Designing a nanobody against a helix-turn-helix transcriptional regulator

This site on a helix-turn-helix transcriptional regulator mixes greasy side chains, polar groups and charges of both signs across helices and loops. A binder must cover the nonpolar parts without burying polar atoms that have no partner. All structures and binding effects here come from computation rather than experiment.

Target sequence: MEESILDNSRSNKLLQYRTCNNLKQKEVAKAVGVSTSYYGMIETGVRNPNLEIAHKIAKYFNTSIENIFFESLNN

Starting nanobody: QVKLEESGGGLVQAGGSLRLSCAASERIEGVYLMAWFRQAPGAEREFVAVIKVSNGRTYYADSVKGRFTISRDNAKVTVYLQMNNLKREDTAVYFCAVELEGSGSDDGDFFDYWGQGTQVTVSS

Residues are numbered sequentially along each chain, not by an antibody scheme. Target residues are marked as such, and all others belong to the nanobody. Each design is made from the running best, initially the starting nanobody, and compared with it.

In CDR2, V50 packs on target M41 and V46, while E99 in CDR3 forms a salt bridge with target R47. What happens to binding with V50I + E99D? Predicted binding decreases. No reliable pose emerges, but the shorter aspartate may fall short of the arginine, or isoleucine may crowd a snug contact.

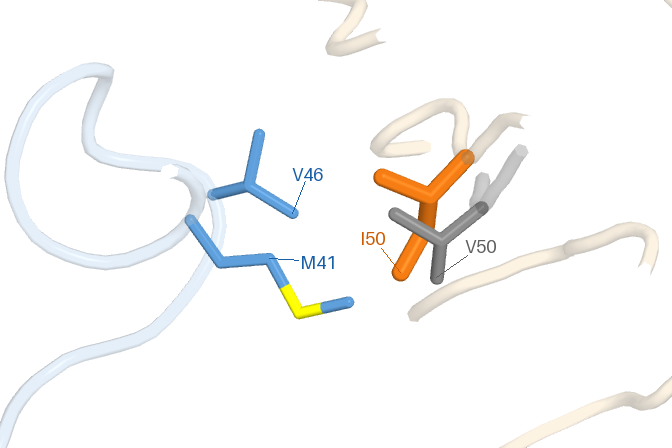
V50I beside target M41 and V46, with the old side chain gray, the new one orange and target residues blue. The close-ups each come from a single predicted structure, whose polar contacts are dashed; a bond that most other predictions lack is treated as absent in the text.

L33 in CDR1 grazes target V46 and R47, and N55 in CDR2 grazes target S9. Does L33W + N55D help or hurt? It is predicted to hurt. The binder's placement becomes uncertain, so neither the reshaped side chain nor the added charge can be singled out.

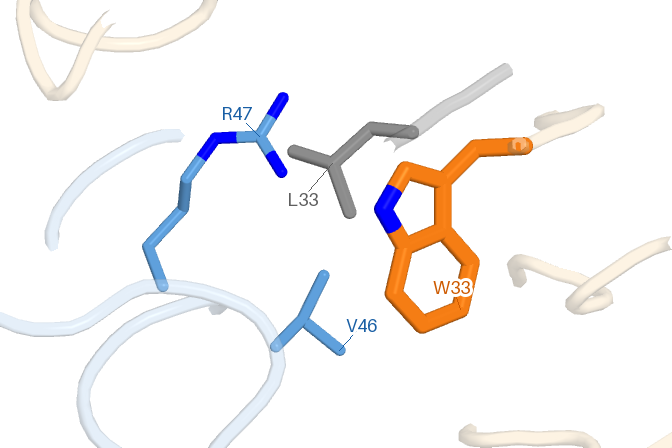
L33W beside target V46 and R47.

In CDR2, R57 hydrogen-bonds to the backbone of target T44 and packs on target G45 and V46. Y59 hydrogen-bonds to target Q25 and covers target G40, M41 and T44. Is R57L + Y59R going to bind worse? Yes, the prediction is worse. The binder docks differently: L57 meets target D7, while R59 forms a salt bridge there, bonds to the target T44 backbone and packs on target T44 and V46. These contacts apparently do not replace the original fit.

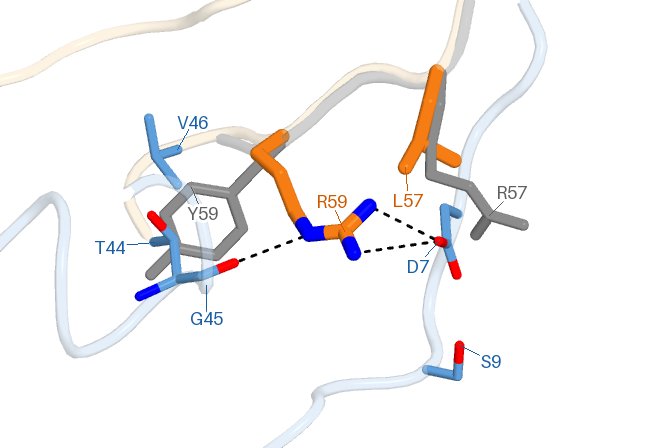
R57L + Y59R near target D7, T44 and V46, with the old binder laid onto the new pose.

Suppose L33F + E99W replaces both the light touch on target V46 and R47 and the salt bridge to target R47. What happens to binding? Computed binding drops sharply, with no dependable pose. Tryptophan cannot form a salt bridge, a plausible cause, though phenylalanine may contribute.

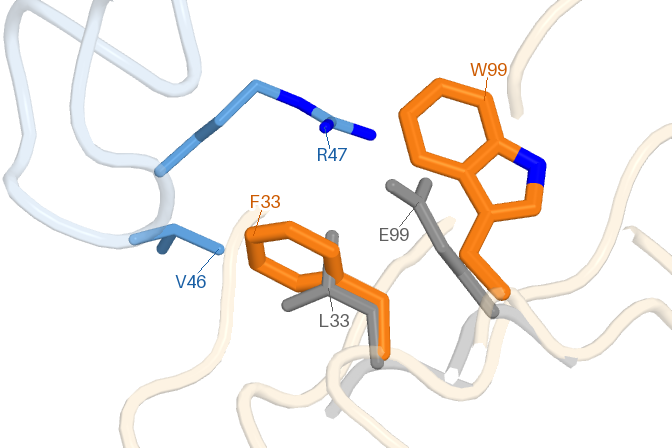
L33F + E99W near target V46 and R47, laid onto the earlier pose.

R57 lies along target T44 to V46, and S105 in CDR3 brushes target Y38. Does R57F + S105D help or hurt? It hurts in the model. F57 packs only on target G45, and D105 finds no steady partner. L33 gains packing on target R47, but Y59 loses it on target T44. The thinner CDR2 contact may be the cost.

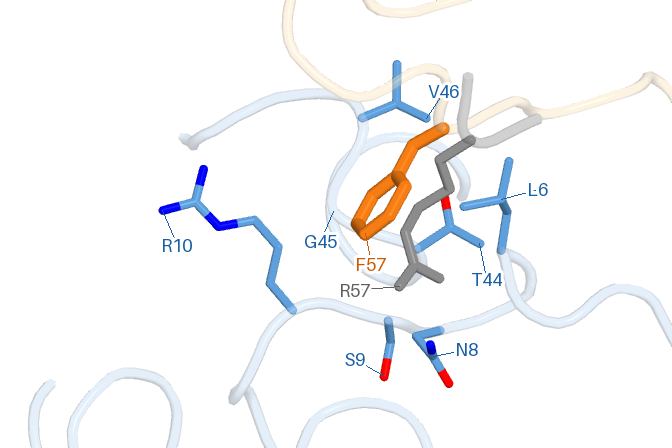
R57F beside target T44, G45 and V46.

Like S105, G108 in CDR3 makes only glancing contact, in its case with target S35, Y38, M41 and R47. Will S105F + G108S bind worse? No, about equally by prediction. F105 bonds to target Y38 through its backbone, and S108 holds no lasting contact, so neither new side chain seems to add much.

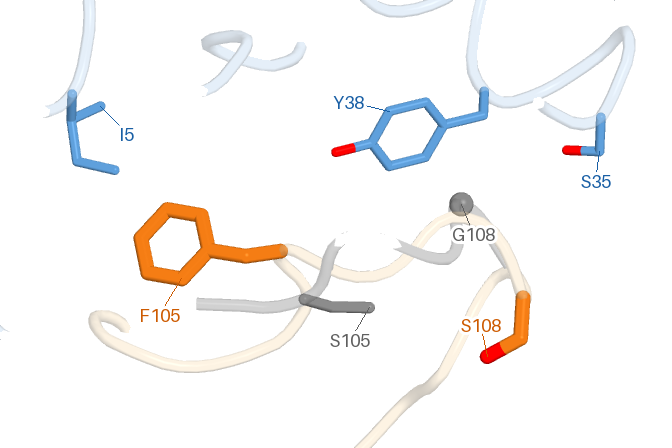
S105F + G108S near target I5, S35 and Y38.

K52 in CDR2 packs on target V46, which L33 also skims. What happens to binding with L33T + K52H? Predicted binding falls steeply, and the pose is unresolved. Changing two neighbors of the same valine may spoil the fit around it.

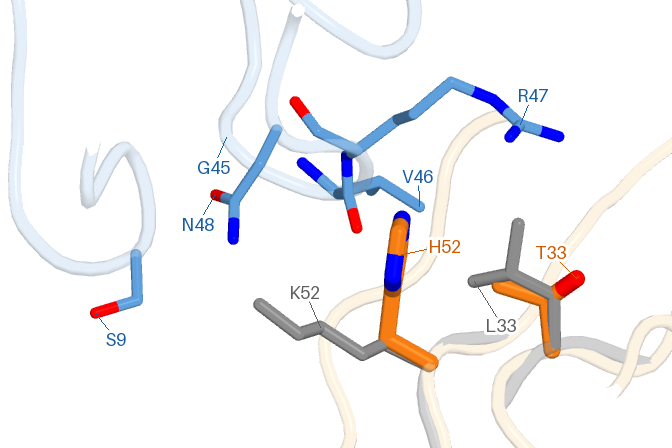
L33T + K52H near target V46 and R47, laid onto the earlier pose.

D109 in CDR3 hydrogen-bonds to target S37, and K52 rests on target V46. Does K52Y + D109L help or hurt? It is expected to hurt badly. No convincing complex forms. Leucine cannot keep the hydrogen bond, and a second poor result with a ring at 52 suggests limited room, though neither ring is tested alone.

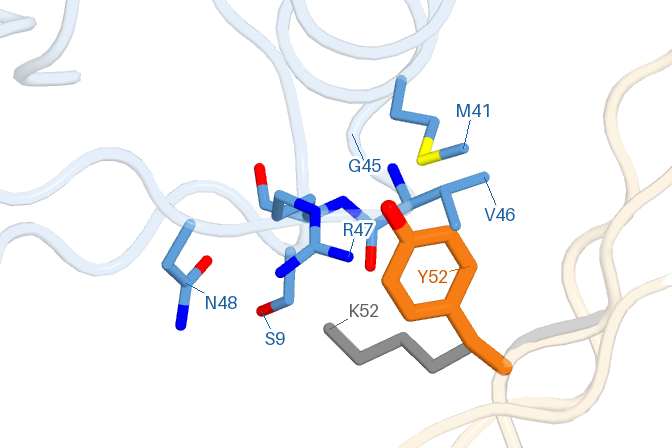
K52Y near target G45 to N48, laid onto the earlier pose.

L33 sits at the edge of target V46 and R47, while Y59 spans target Q25, G40, M41 and T44. Is L33R + Y59K going to bind worse? Yes, far worse in the model, with no settled pose. Lysine lacks tyrosine's flat packing face, and R33 may repel target R47.

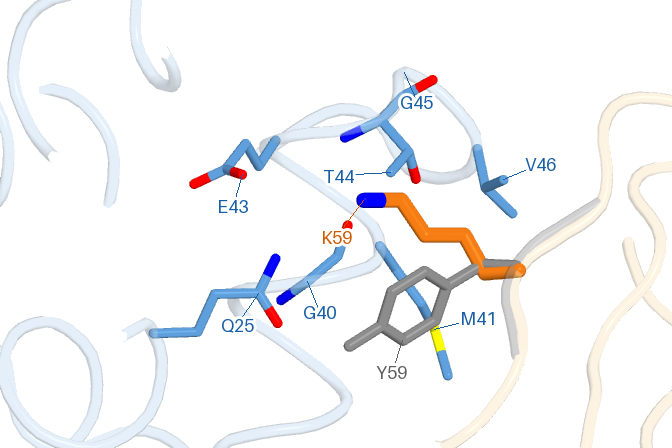
Y59K near target Q25, G40, M41 and T44, laid onto the earlier pose.

Y32 in CDR1 hydrogen-bonds to the backbone of target N48, and S105 brushes target Y38. What does Y32R + S105F do to binding? Computed binding decreases, and the docking is uncertain. Since an earlier design tolerates S105F, suspicion falls on R32, perhaps for bringing positive charge near target R47.

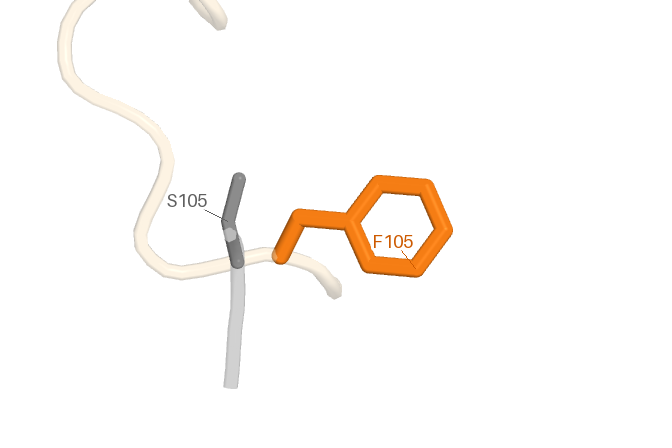
S105F, with no target residue close enough to draw.

T58 in CDR2 just reaches target V46, and G108 lies loosely by target S35, Y38, M41 and R47. Does T58Y + G108K help or hurt? Neither, by prediction. Y58 only skims target T44 and V46, while K108 packs on target V34 and Y38. Y32 switches its backbone partner from target N48 to V46, and L33 packs on target R47. The contacts do not explain why the extra packing brings no gain.

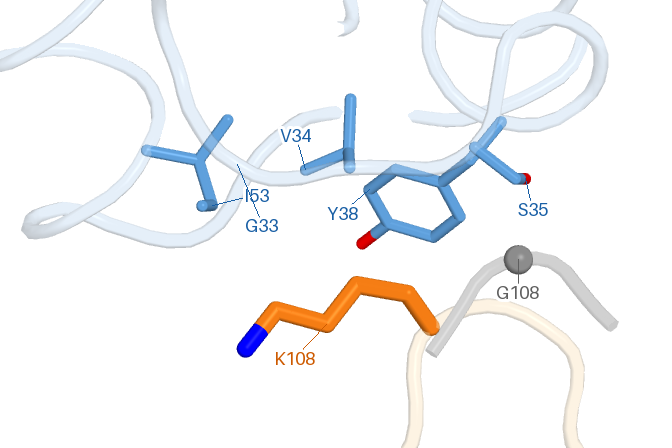
G108K near target V34, S35 and Y38.

D106 in CDR3 hydrogen-bonds to target N50 but sits near the like charge of target E52, and T58 grazes target V46. Will T58Y + D106G bind worse? No, modelled binding is about equal. G106 bonds through its backbone to target Y38, and Y59 adds packing on target Q25. Y58, Y32 and L33 behave as in the previous design. Relief from repulsion may offset the lost bond to target N50.

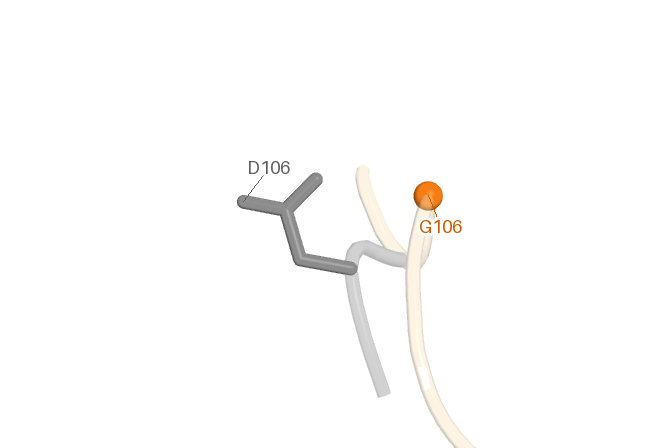
D106G, with the old binder laid onto the new pose and no target residue close enough to draw.

Y32 holds the backbone of target N48, and L33 skirts target V46 and R47. What happens to binding with Y32N + L33M? Predicted binding stays put. The pose shifts, with N32 unengaged and M33 packing on target V46. Framework F37 reaches target M41 and framework E44 bonds to target T36, apparently balancing contacts lost by V50, K52 and Y59.

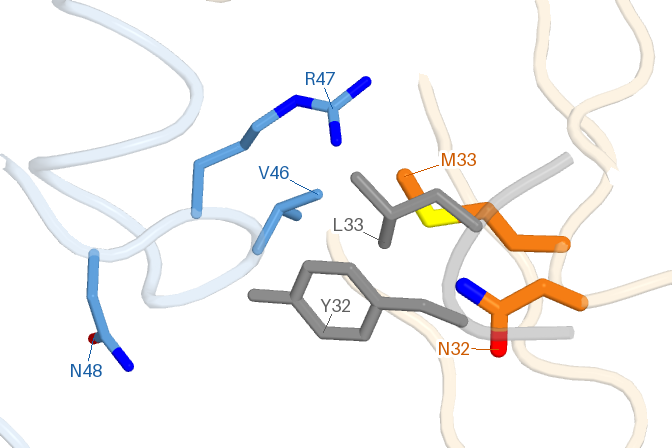
Y32N + L33M beside target V46, R47 and N48.

R57 bonds to the target T44 backbone and packs on target G45 and V46, while D107 in CDR3 hardly meets target Y38. Does R57Y + D107Y help or hurt? It is predicted to help, and becomes the running best. Y57 packs only on target G45. Y107, however, packs on target V34, Y38, E52 and I53, hydrogen-bonds to target N50 and E52, and pairs backbones with target S35. D109 gains a bond to target S35, while D106 loses its bond to target N50. Y107 is the likelier source of the gain, since a ring with a hydroxyl suits this partly greasy, partly polar patch.

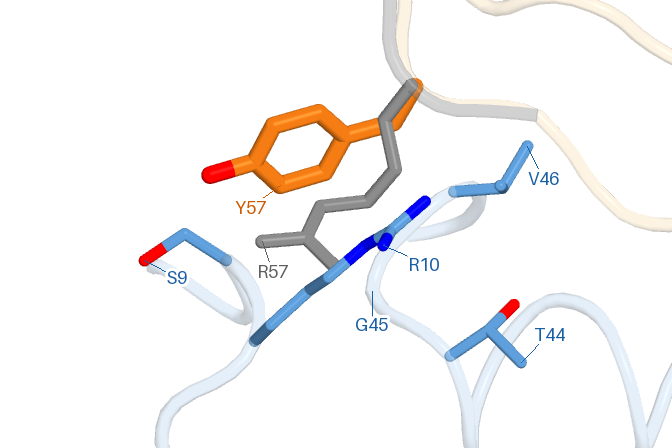
R57Y beside target T44, G45 and V46.

E29 in CDR1 has no steady contact, and G108 now grazes target S35 and Y38. Is E29L + G108Y going to bind worse? Yes, the computed result is worse. L29 stays unengaged, and Y108 packs on target V34 and Y38. Y107 loses its contacts with target V34, S35 and N50, although D106 regains the last. The neighboring tyrosines may compete in this arrangement.

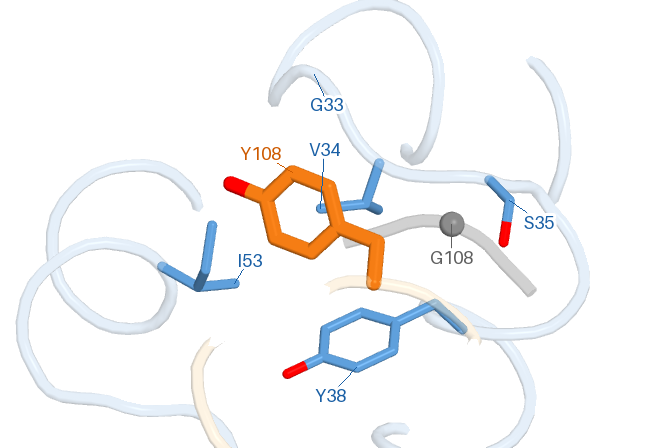
G108Y near target V34, S35 and Y38.

K52 still rests on target V46, and G108 grazes target S35 and Y38. What happens to binding with K52N + G108Y? Predicted binding increases, and both mutations join the running best. N52 keeps the packing and adds a hydrogen bond to the target V46 backbone, while Y108 only brushes target Y38. N55 bonds to the target G45 backbone, Y57 packs on target V46 and Y32 on target R47, though Y107 loses its bond to target N50. As G108Y also appears in the previous, poorer design, the gain probably owes more to N52, whose short amide suits an exposed backbone.

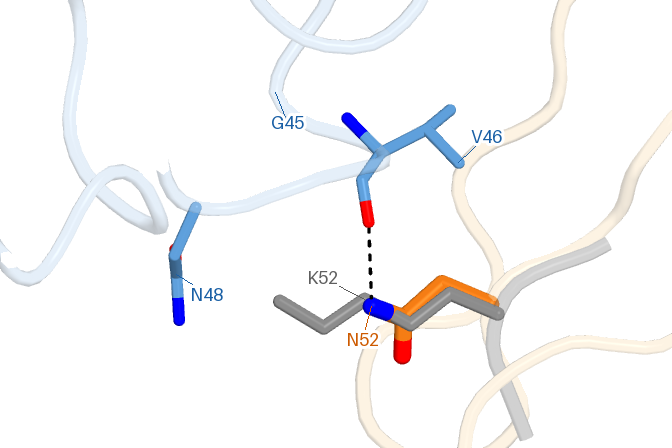
K52N beside target G45, V46 and N48.

N52 now grips target V46, while Y59 bonds to target Q25 and covers target S37, G40, M41 and T44. Does N52K + Y59W help or hurt? It hurts greatly in the model, leaving no trustworthy pose. Lysine gives up the amide's backbone bond, but earlier designs dock with it, so the bulkier, hydroxyl-free tryptophan is probably part of the trouble.

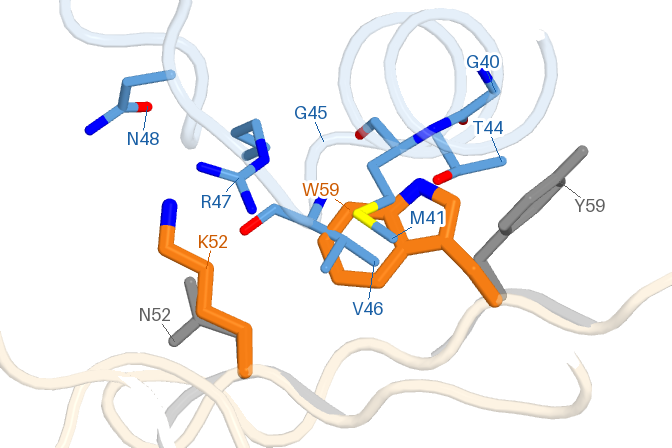
N52K + Y59W near target M41, T44 and V46, laid onto the earlier pose.

Neither E101 nor F111 in CDR3 holds a steady target contact. Will E101K + F111R bind worse? No, it is predicted to bind better, and both mutations are kept. The new residues make no steady contact either, but Y107 engages target S35, Y38 and N50 more fully, with D106 giving up the last. Direct contacts do not explain the gain, which might reflect a changed loop shape or added positive charge.

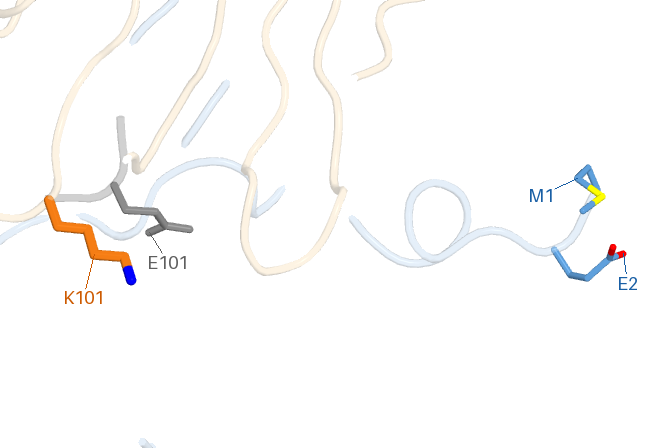
E101K near target M1 and E2.

The best design overall carries K52N + R57Y + E101K + D107Y + G108Y + F111R. It is predicted to bind far better than the start, with a confident interface.

Final nanobody: QVKLEESGGGLVQAGGSLRLSCAASERIEGVYLMAWFRQAPGAEREFVAVINVSNGYTYYADSVKGRFTISRDNAKVTVYLQMNNLKREDTAVYFCAVELKGSGSDYYDFRDYWGQGTQVTVSS

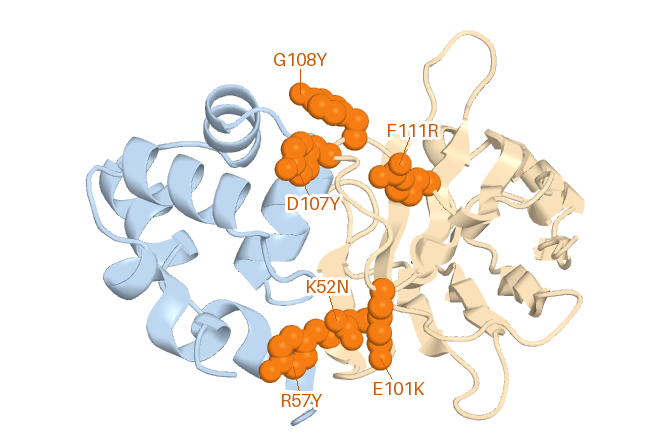
The final complex, with the target pale blue, the binder pale orange and side chains that differ from the start as orange spheres.

The predictions favor nonpolar cover for target M41 and V46, supplied by F47, V50 and F110 between them, with Y57 over target G45 and V46. They favor tyrosine at 59, packing on the helix while bonding to target Q25, and glutamate at 99 opposite target R47. The backbone of the target's loop suits hydrogen-bonding side chains: N55 at target G45, N52 at target V46 and Y32 at target N48. Tyrosine at 107 serves both the greasy target V34, Y38 and I53 and the polar target N50 and E52, with Y108 finally lying along target G33 to S35.

Because the mutations come in pairs, the cautions are inferences. The predictions argue against replacing Y59 or E99, putting rings at 33 or 52, and placing arginine at 32 or 33 near target R47.